Biochemist: The target is a GCN5-related N-acetyltransferase from Actinomycetes: MTEVSLSDGVIILTPFHRCDAAAHLAGEDADMERWLSGGPGSPERLAAYFQHVQRQWTIAGPLRHFGIHLEAPEPILVGTIDVQFEQPELTEGQANIAYGLYPRWRGRGLVSRAVELVCSYAAAEGANEAIIRTATDNPRSAAVARRCGFEYTGRHPDSDGKPHDWFSRGLRP

The starting design is a 66-residue minibinder: SEDALVFSFFDILDAGVSSRALMEDLKDRYERAAAAGSPEAAEYKYRIRVFSRFLREYFGVGDFLR

A model of the two together, with the target as the first chain:
């Protein structure tokens, strides 16, 4: 089976995989003790997520989750990015993009590169519009969206009532 | 527990139920229970809250993965 691989010569996006688990858990926080206590990135929840991600890739499901690696002989996991073609708040043709870089890799334009690659991927998969939704107190993510040519379209609550700022970008096939 | 609920969400999605369909089912169950004055309304509201956080953490708003 041929795995999806997206590259711009600086970064390479490959399916987020079980072999990334240790690097992912190590990268989420400078204070590693919280991760060992079973928070959101706990090994058990992460294992369930990797199983789900693998299945989604296998069946060409609505979730496509990538690890972001620096392109090198031994690639370095610097963050993750996913695209999702179906969610409760999305309408037909919209694809949501969510991302994060581990702290030491921020501020180098790496996530903007990943967003561009995923936008091209989403368009090729049939999406007409990319969406980035950010927490209202997350100016770093909002700045990424603006740098990538997304426009602010409003503030909307999710099903739990938590407000998010929505950013949108039209996709060209 | 919240972990057990999270694992059940992965199981349901892995069985092919869309996230929209699952959210709509939870909201429908909540609305019916609330209209009936049933104590189950609180349980369904809780599950909606957990599922919303699940979607934010794993599928669409990446504060967890930054």
């Amino acid at each position: 089976m041929t795995e999806v691989s997206l590259s711009d010569g600086v970064i390479i996006l490959t399916p987020f995989h079980r072999c990334d688990a240790a690097a992912h858990l190590a990268g989420e926080d400078a204070d590693m003790e919280r991760w060992l206590s079973g928070g959101p990135g706990s090994p058990e929840r992460l294992a369930a997520y990797f199983q789900h991600v693998q299945r989604q890739w296998t069946i060409a499901g609505p979730l496509r989750h990538f690890g972001i690696h620096l392109e090198a002989p031994e690639p370095i996991l610097v963050g993750t990015i996913d695209v999702q073609f179906e969610q409760p708040e999305l309408t037909e043709g919209q694809a949501n993009i969510a991302y994060g870089l581990y702290p030491r890799w921020r501020g180098r334009g790496l996530v903007s590169r990943a967003v561009e690659l995923v936008c091209s991927y989403a368009a090729a998969e049939g999406a007409n519009e990319a969406i980035i939704r950010t927490a209202t107190d997350n100016p770093r993510s909002a700045a990424v969206a603006r740098r990538c040519g997304f426009e602010y379209t409003g503030r909307h609550p999710d099903s739990d009532g938590k407000p998010h700022d929505w950013f949108s970008r039209g996709l060209r096939p | 527990s919240e972990d057990a609920l999270v694992f059940s969400f992965f199981d349901i999605l892995d069985a092919g139920v869309s996230s929209r369909a699952l959210m709509e089912d939870l909201k429908d169950r909540y609305e019916r229970a609330a209209a009936a004055g049933s104590p189950e309304a609180a349980e369904y509201k809780y599950r909606i809250r957990v599922f919303s956080r699940f979607l934010r953490e794993y599928f669409g708003v990446g504060d967890f993965l930054r």

Where do they meet?

Structural biologist: Binder helix 1 lies along the target helix bearing Arg45, Tyr49 and His52. Helices 2 and 3 meet target loops around Pro88 and Asp160, and the tail reaches the target's Gln84, Asn96 and Arg133. All structures and outcomes here are computed predictions, not measurements.

Biochemist: With that design as the template, what about changing the binder's phenylalanine 10 to tyrosine, aspartate 14 to glutamate, lysine 27 to glutamine and phenylalanine 59 to tyrosine?

Structural biologist: Phe10 and Asp14 in helix 1 and Phe59 in the tail all touch target His52, while Lys27 in helix 2 hydrogen-bonds to target Ser159. The calculation strongly disfavors this variant. No reliable pose emerges, though the added hydroxyls may suit these packing sites poorly.

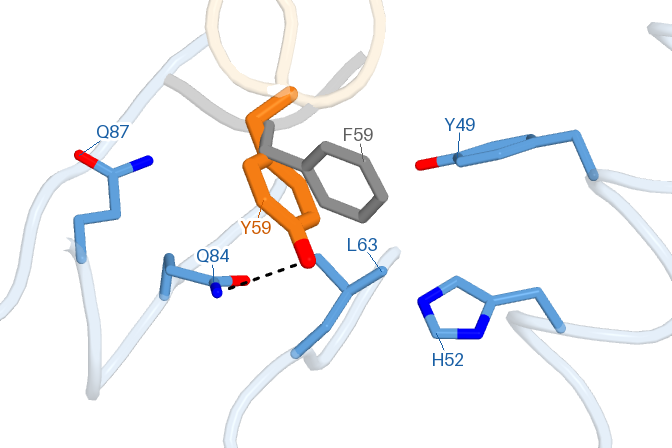
Phenylalanine 59 to tyrosine, with the old side chain gray, the new one orange, and target residues including Tyr49, His52 and Leu63 blue. Throughout, dashed lines are the polar contacts of just the one model drawn; the discussion ignores those that don't recur across predictions.

Biochemist: And aspartate 14 to tyrosine with glycine 60 to phenylalanine?

Structural biologist: Asp14 hydrogen-bonds to target His52, and the Gly60 backbone to target Asn96. Predicted binding falls sharply, leaving the binder's placement uncertain. The tail may need glycine's flexibility, but either new ring could be responsible.

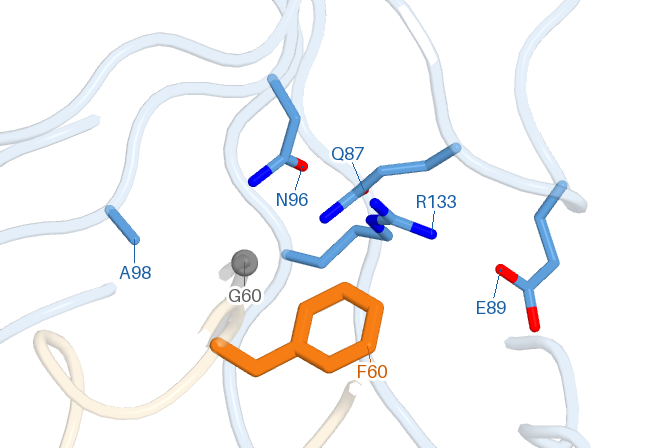
Glycine 60 to phenylalanine, near target Asn96, Ala98 and Arg133.

Biochemist: What about arginine 20 to methionine and arginine 53 to leucine?

Structural biologist: Arg20 in helix 2 hydrogen-bonds to the target backbone at Gln87 and Leu90; Arg53 in helix 3 has no consistent partner. The pair is heavily disfavored, with no dependable pose. Methionine lacks arginine's side-chain hydrogen-bond donors, which plausibly matters at that loop.

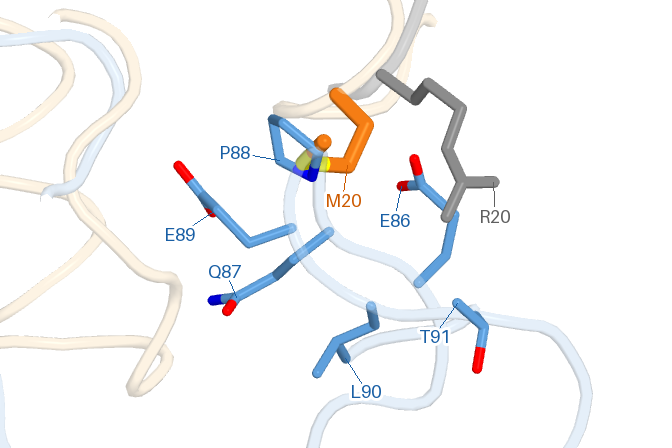
Arginine 20 to methionine, overlaid on the earlier pose beside target Gln87, Pro88 and Leu90.

Biochemist: How about phenylalanine 10 to methionine, valine 61 to isoleucine, phenylalanine 64 to valine and arginine 66 to alanine?

Structural biologist: Phe10 rests against target Ala48, Tyr49 and His52, and Val61 against target Arg133, Thr134 and His164. Further along the tail, Phe64 has no steady partner and Arg66 grazes target Tyr99 through Leu101. This variant is predicted to boost binding and becomes the template.

The pose shifts: Met10 keeps the same partners, Ile61 moves to target Trp35 and Leu36, and Val64 brushes target Arg106 and Asn138. Ala66 meets target Val111 and forms a backbone hydrogen bond with target Gly107. Smaller side chains may let the tail settle closer, although no substitution can be credited alone.

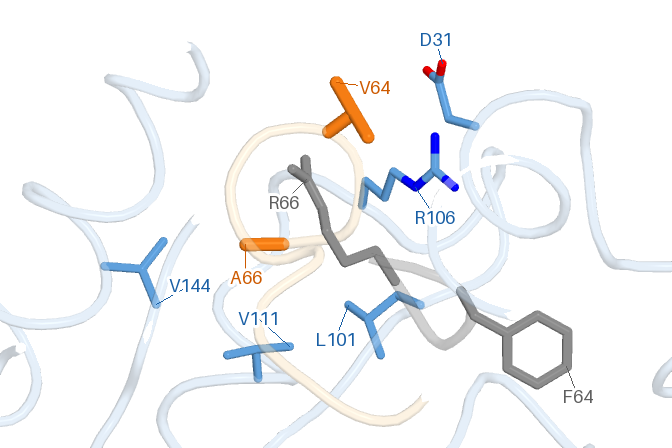
Phenylalanine 64 to valine and arginine 66 to alanine, with the old binder overlaid on the new pose near target Arg106 and Val111.

Biochemist: Then methionine 10 to glutamine, leucine 13 to lysine, isoleucine 61 to valine and aspartate 63 to glutamate?

Structural biologist: Met10 and Leu13 touch target His52, Ile61 touches target Trp35, and Asp63 hydrogen-bonds to the backbone of target Ser141. Modelled binding diminishes greatly, and the binder finds no clear position. Making helix 1's nonpolar patch polar is one possible cause.

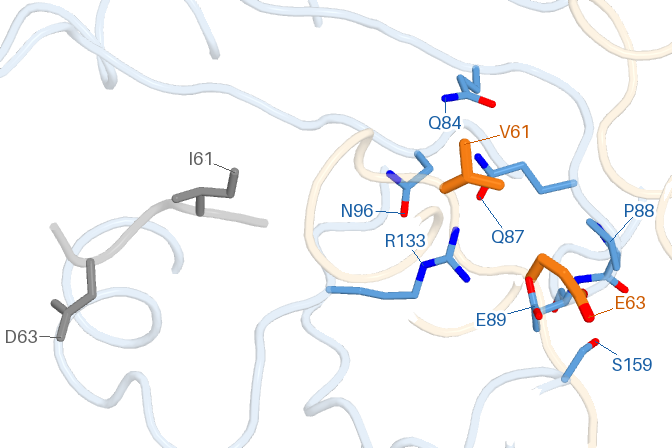
Aspartate 63 to glutamate and isoleucine 61 to valine, overlaid on the earlier pose with target Gln87, Asn96 and Arg133.

Biochemist: What about aspartate 14 to glycine and phenylalanine 54 to leucine?

Structural biologist: Asp14 now hydrogen-bonds to target His52 and Gln56, while Phe54 in helix 3 grazes that histidine. The calculation disfavors the pair. Gly14 loses both bonds, and Leu54 makes no lasting contact. The missing bonds could explain it, as could glycine's tendency to loosen helices.

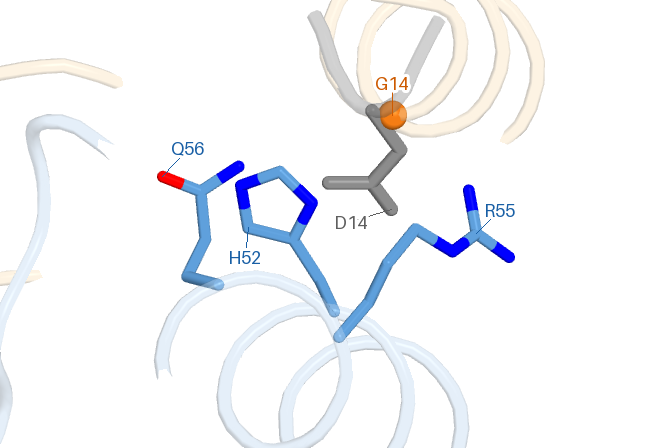
Aspartate 14 to glycine, facing target His52, Arg55 and Gln56.

Biochemist: And arginine 20 to valine with phenylalanine 59 to threonine?

Structural biologist: Arg20 bonds to the target backbone at Pro88 and Leu90, and Phe59 now rests on target Ala98. This is predicted to diminish binding severely, and no trustworthy pose remains. Valine cannot replace those hydrogen bonds, and threonine offers less packing surface, so both may contribute.

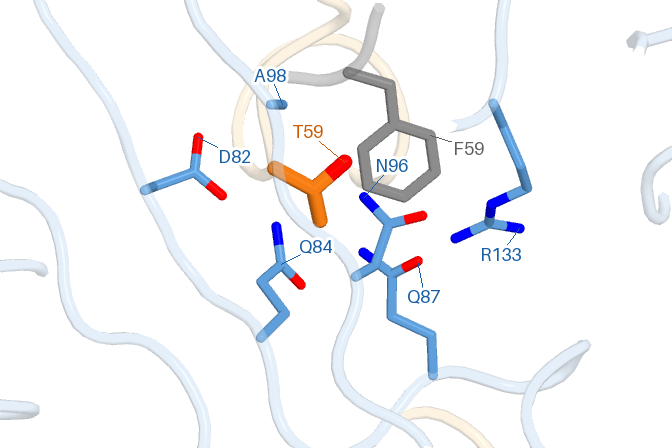
Phenylalanine 59 to threonine, overlaid on the earlier pose near target Gln84, Asn96 and Ala98.

Biochemist: What of serine 18 to arginine, arginine 20 to glutamine, phenylalanine 59 to aspartate and isoleucine 61 to phenylalanine?

Structural biologist: Ser18, just before helix 2, brushes target Glu86, and Arg20 holds the same target loop. Phe59 touches target Ala98, and Ile61 target Trp35 and Leu36. The variant is strongly disfavored and cannot be placed with confidence. Losing arginine's reach, or putting a charge at a packing position, could be costly.

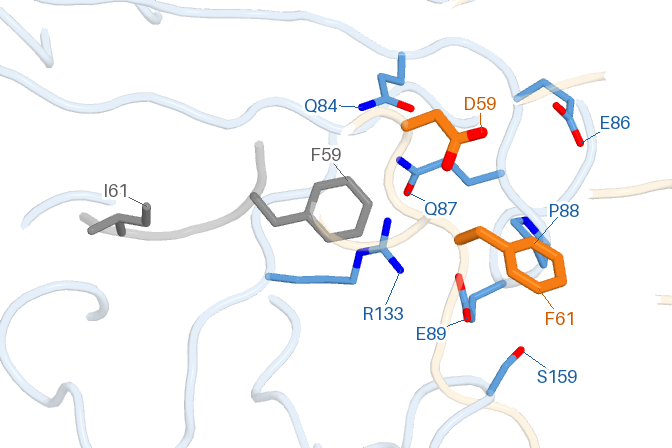
Isoleucine 61 to phenylalanine and phenylalanine 59 to aspartate, overlaid on the earlier pose with target Gln84, Pro88 and Arg133.

Biochemist: How about aspartate 14 to threonine, glutamate 57 to serine, phenylalanine 59 to leucine and aspartate 63 to asparagine?

Structural biologist: Asp14 bonds to target His52 and Gln56, and Glu57 in helix 3 pairs with target Arg45. Phe59 meets target Ala98, and Asp63 target Ser141. Predicted binding is essentially unchanged, so the template stays.

In a shifted pose, Thr14 and Leu59 make only glancing contacts, while Ser57 hydrogen-bonds to target Asp82 and the Asn63 backbone to target Asn138. The new contacts may offset the losses.

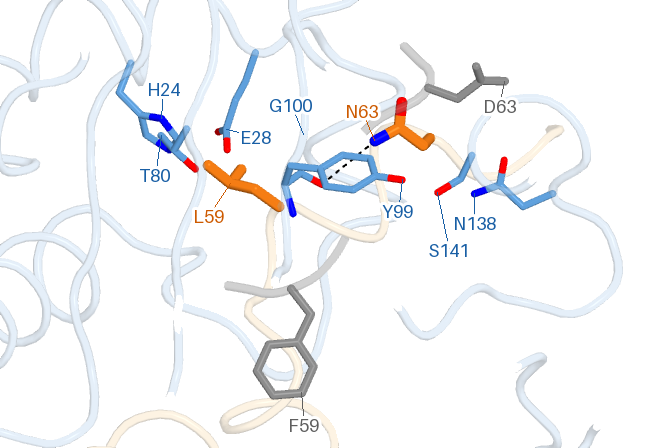
Phenylalanine 59 to leucine and aspartate 63 to asparagine, with the old binder overlaid on the new pose near target His24 and Asn138.

Biochemist: And serine 52 to threonine with phenylalanine 59 to tryptophan?

Structural biologist: Ser52 in helix 3 skims target Ser159 and Asp160, and Phe59 lies on target Ala98. The calculation favors this variant, which becomes the template.

Thr52 sits more closely against the same two residues. Trp59 nestles among target His52, Pro62, Leu63 and Gln84, hydrogen-bonding to that histidine and, through its backbone, to target Gln87. Binder Asp11 and Asp14 also gain salt bridges to target Arg55. A broad ring with a hydrogen-bond donor seems suited to this partly polar site, though threonine may share the credit.

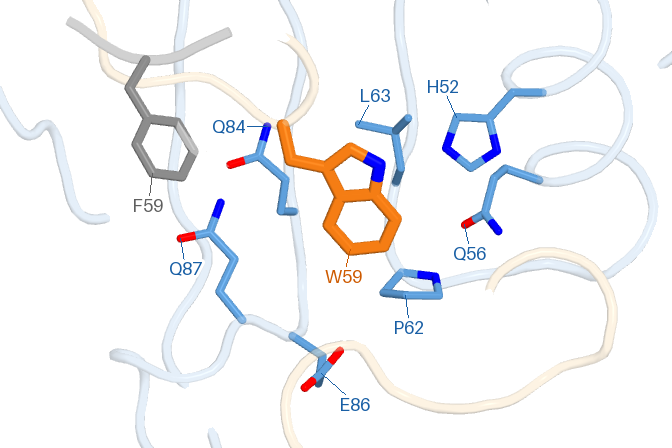
Phenylalanine 59 to tryptophan, with the old binder overlaid on the new pose near target His52, Pro62, Leu63 and Gln84.

Biochemist: What about aspartate 14 to phenylalanine and leucine 65 to phenylalanine?

Structural biologist: Asp14 engages target His52, Arg55 and Gln56, and Leu65 in the tail leans on target Arg106 and Arg140. Computed binding drops steeply, without a settled pose. Phenylalanine cannot reproduce aspartate's polar bonds, and the bulkier tail may also fit poorly.

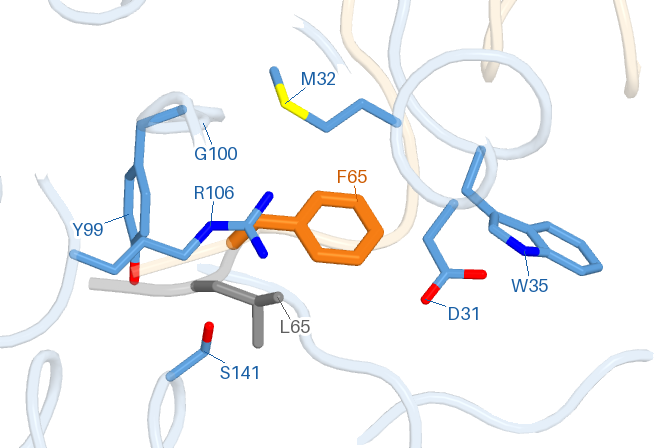
Leucine 65 to phenylalanine, near target Trp35, Tyr99 and Arg106.

Biochemist: Then valine 6 to leucine and alanine 66 to arginine?

Structural biologist: Val6 in helix 1 grazes target Arg45, and Ala66 contacts target Gly107 and Val111. The calculation is indifferent, and the template stands. Leu6 now packs against target Arg45. Arg66 meets target Gly100 and Arg106, where repulsion between the arginines may cancel any packing gain.

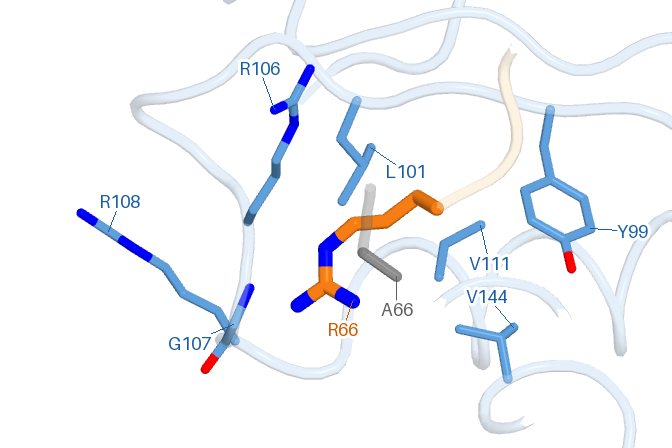
Alanine 66 to arginine, beside target Arg106, Gly107 and Val111.

Biochemist: What of valine 6 to glutamine, aspartate 14 to histidine, leucine 55 to tyrosine and tryptophan 59 to histidine?

Structural biologist: Val6 is near target Arg45, Asp14 and Trp59 both bond to target His52, and Leu55 in helix 3 rests on target Pro88. The set is heavily disfavored, with no convincing pose. Removing the charge at 14 while shrinking the ring at 59 may undermine that shared site.

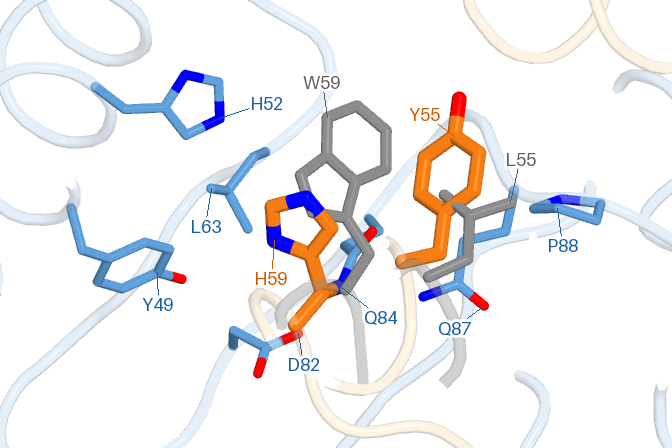
Tryptophan 59 to histidine and leucine 55 to tyrosine, with target His52, Leu63 and Pro88.

Biochemist: And methionine 10 to leucine with valine 64 to tyrosine?

Structural biologist: Met10 spans target Ala48, Tyr49 and His52, while Val64 lightly touches target residues including Trp35 and Asn138. The pair is predicted to diminish binding greatly. Leu10 misses target Tyr49, Tyr64 makes only faint contacts, and the salt bridges to target Arg55 disappear. Branched leucine may seat helix 1 less well than flexible methionine, but tyrosine's effect cannot be separated.

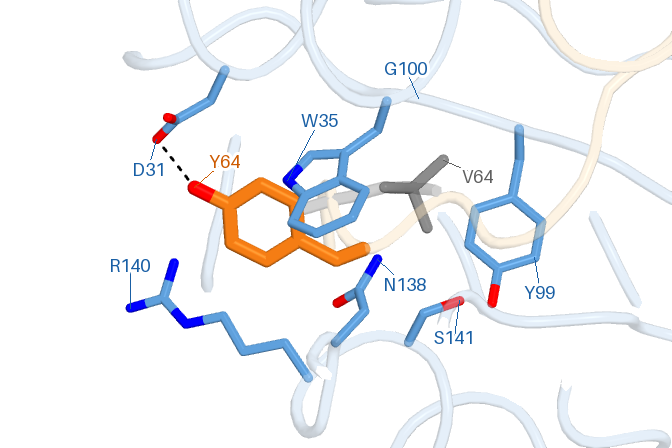
Valine 64 to tyrosine, near target Asp31, Asn138 and Ser141.

Biochemist: How about phenylalanine 7 to tryptophan, threonine 52 to tyrosine, tyrosine 58 to serine and tryptophan 59 to phenylalanine?

Structural biologist: Phe7 in helix 1 covers target Glu44, Arg45 and Ala48. Thr52 meets target Ser159 and Asp160, Tyr58 target Tyr49, and Trp59 the site around target His52. The calculation disfavors this combination.

The pose shifts, Trp7 and Tyr52 lose partners, and Ser58 only brushes the target. Phe59 relocates toward target Leu36 and Leu46, and the salt bridges to target Arg55 break. Tryptophan's hydrogen bond at 59 may help hold the template's arrangement.

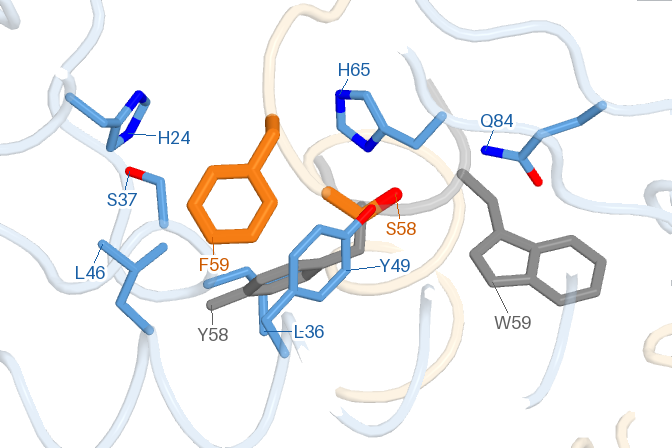
Tryptophan 59 to phenylalanine and tyrosine 58 to serine, with the old binder overlaid on the new pose near target Leu36 and Tyr49.

Biochemist: What about valine 64 to phenylalanine with alanine 66 to arginine?

Structural biologist: Val64 skims the target around Tyr99 and Asn138, and Ala66 bonds to target Gly107. Predicted binding holds about level, so the template is kept. Phe64 remains loosely engaged, and the Arg66 backbone bonds to target Arg106. Both are starting residues, which suggests that small side chains here are not essential after all.

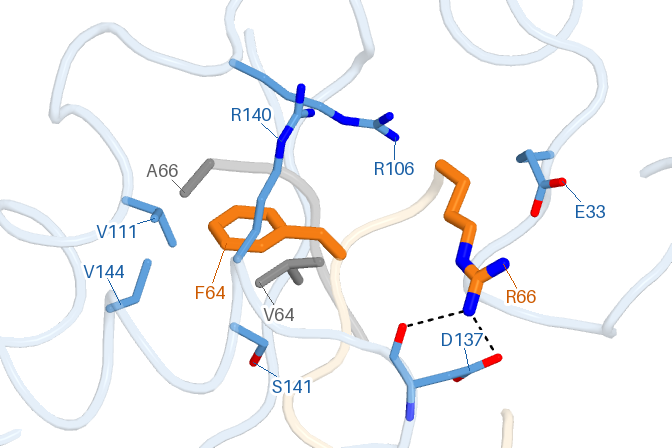
Valine 64 to phenylalanine and alanine 66 to arginine, near target Arg106, Val111 and Arg140.

Biochemist: And valine 6 to glutamate with tyrosine 58 to threonine?

Structural biologist: Val6 just reaches target Arg45, while Tyr58, ending helix 3, lies against target Tyr49 and bonds to it through its own backbone. The variant is predicted to diminish binding. Yet Glu6 gains a salt bridge to target Arg45 and Thr58 keeps both interactions, so the contacts do not explain the result.

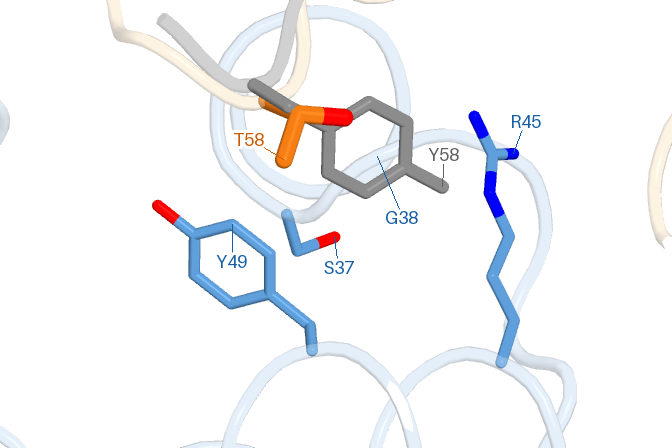
Tyrosine 58 to threonine, beside target Ser37, Arg45 and Tyr49.

Biochemist: Which design comes out best overall?

Structural biologist: The current template, which the calculation favors far above the start. It carries Met10, Thr52, Trp59, Ile61, Val64 and Ala66: SEDALVFSFMDILDAGVSSRALMEDLKDRYERAAAAGSPEAAEYKYRIRVFTRFLREYWGIGDVLA

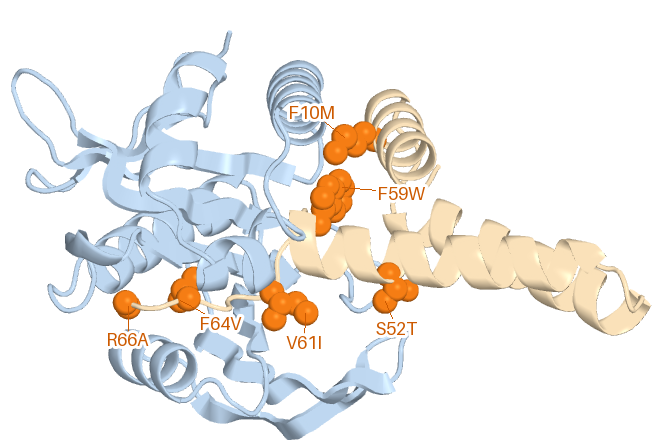
The final complex, with the target pale blue, the binder pale orange, and side chains that differ from the start as orange spheres.

Biochemist: So what does this target want from a binder?

Structural biologist: The predictions favor surrounding target His52 with flexible, nonpolar Met10, hydrophobic Leu13, hydrogen-bonding Asp14 and the large ring of Trp59. Acidic side chains at binder positions 2, 3, 11 and 14 complement target Arg45 and Arg55, while aromatic Phe7 and Tyr58 cover the same target helix. Binder Arg20 supplies hydrogen bonds to the loop around target Pro88, and Thr52 packs by target Asp160. In the tail, Gly60 bonds to target Asn96, and nonpolar Ile61 ends up against target Arg133, Thr134 and His164.

Binder positions 6, 64 and 66 tolerate some changes. The calculation disfavors variants that replace Arg20 or Tyr58, put a ring at 14 or 60, or place a smaller polar residue at 59. Because the substitutions all come in groups, each of these preferences remains an inference.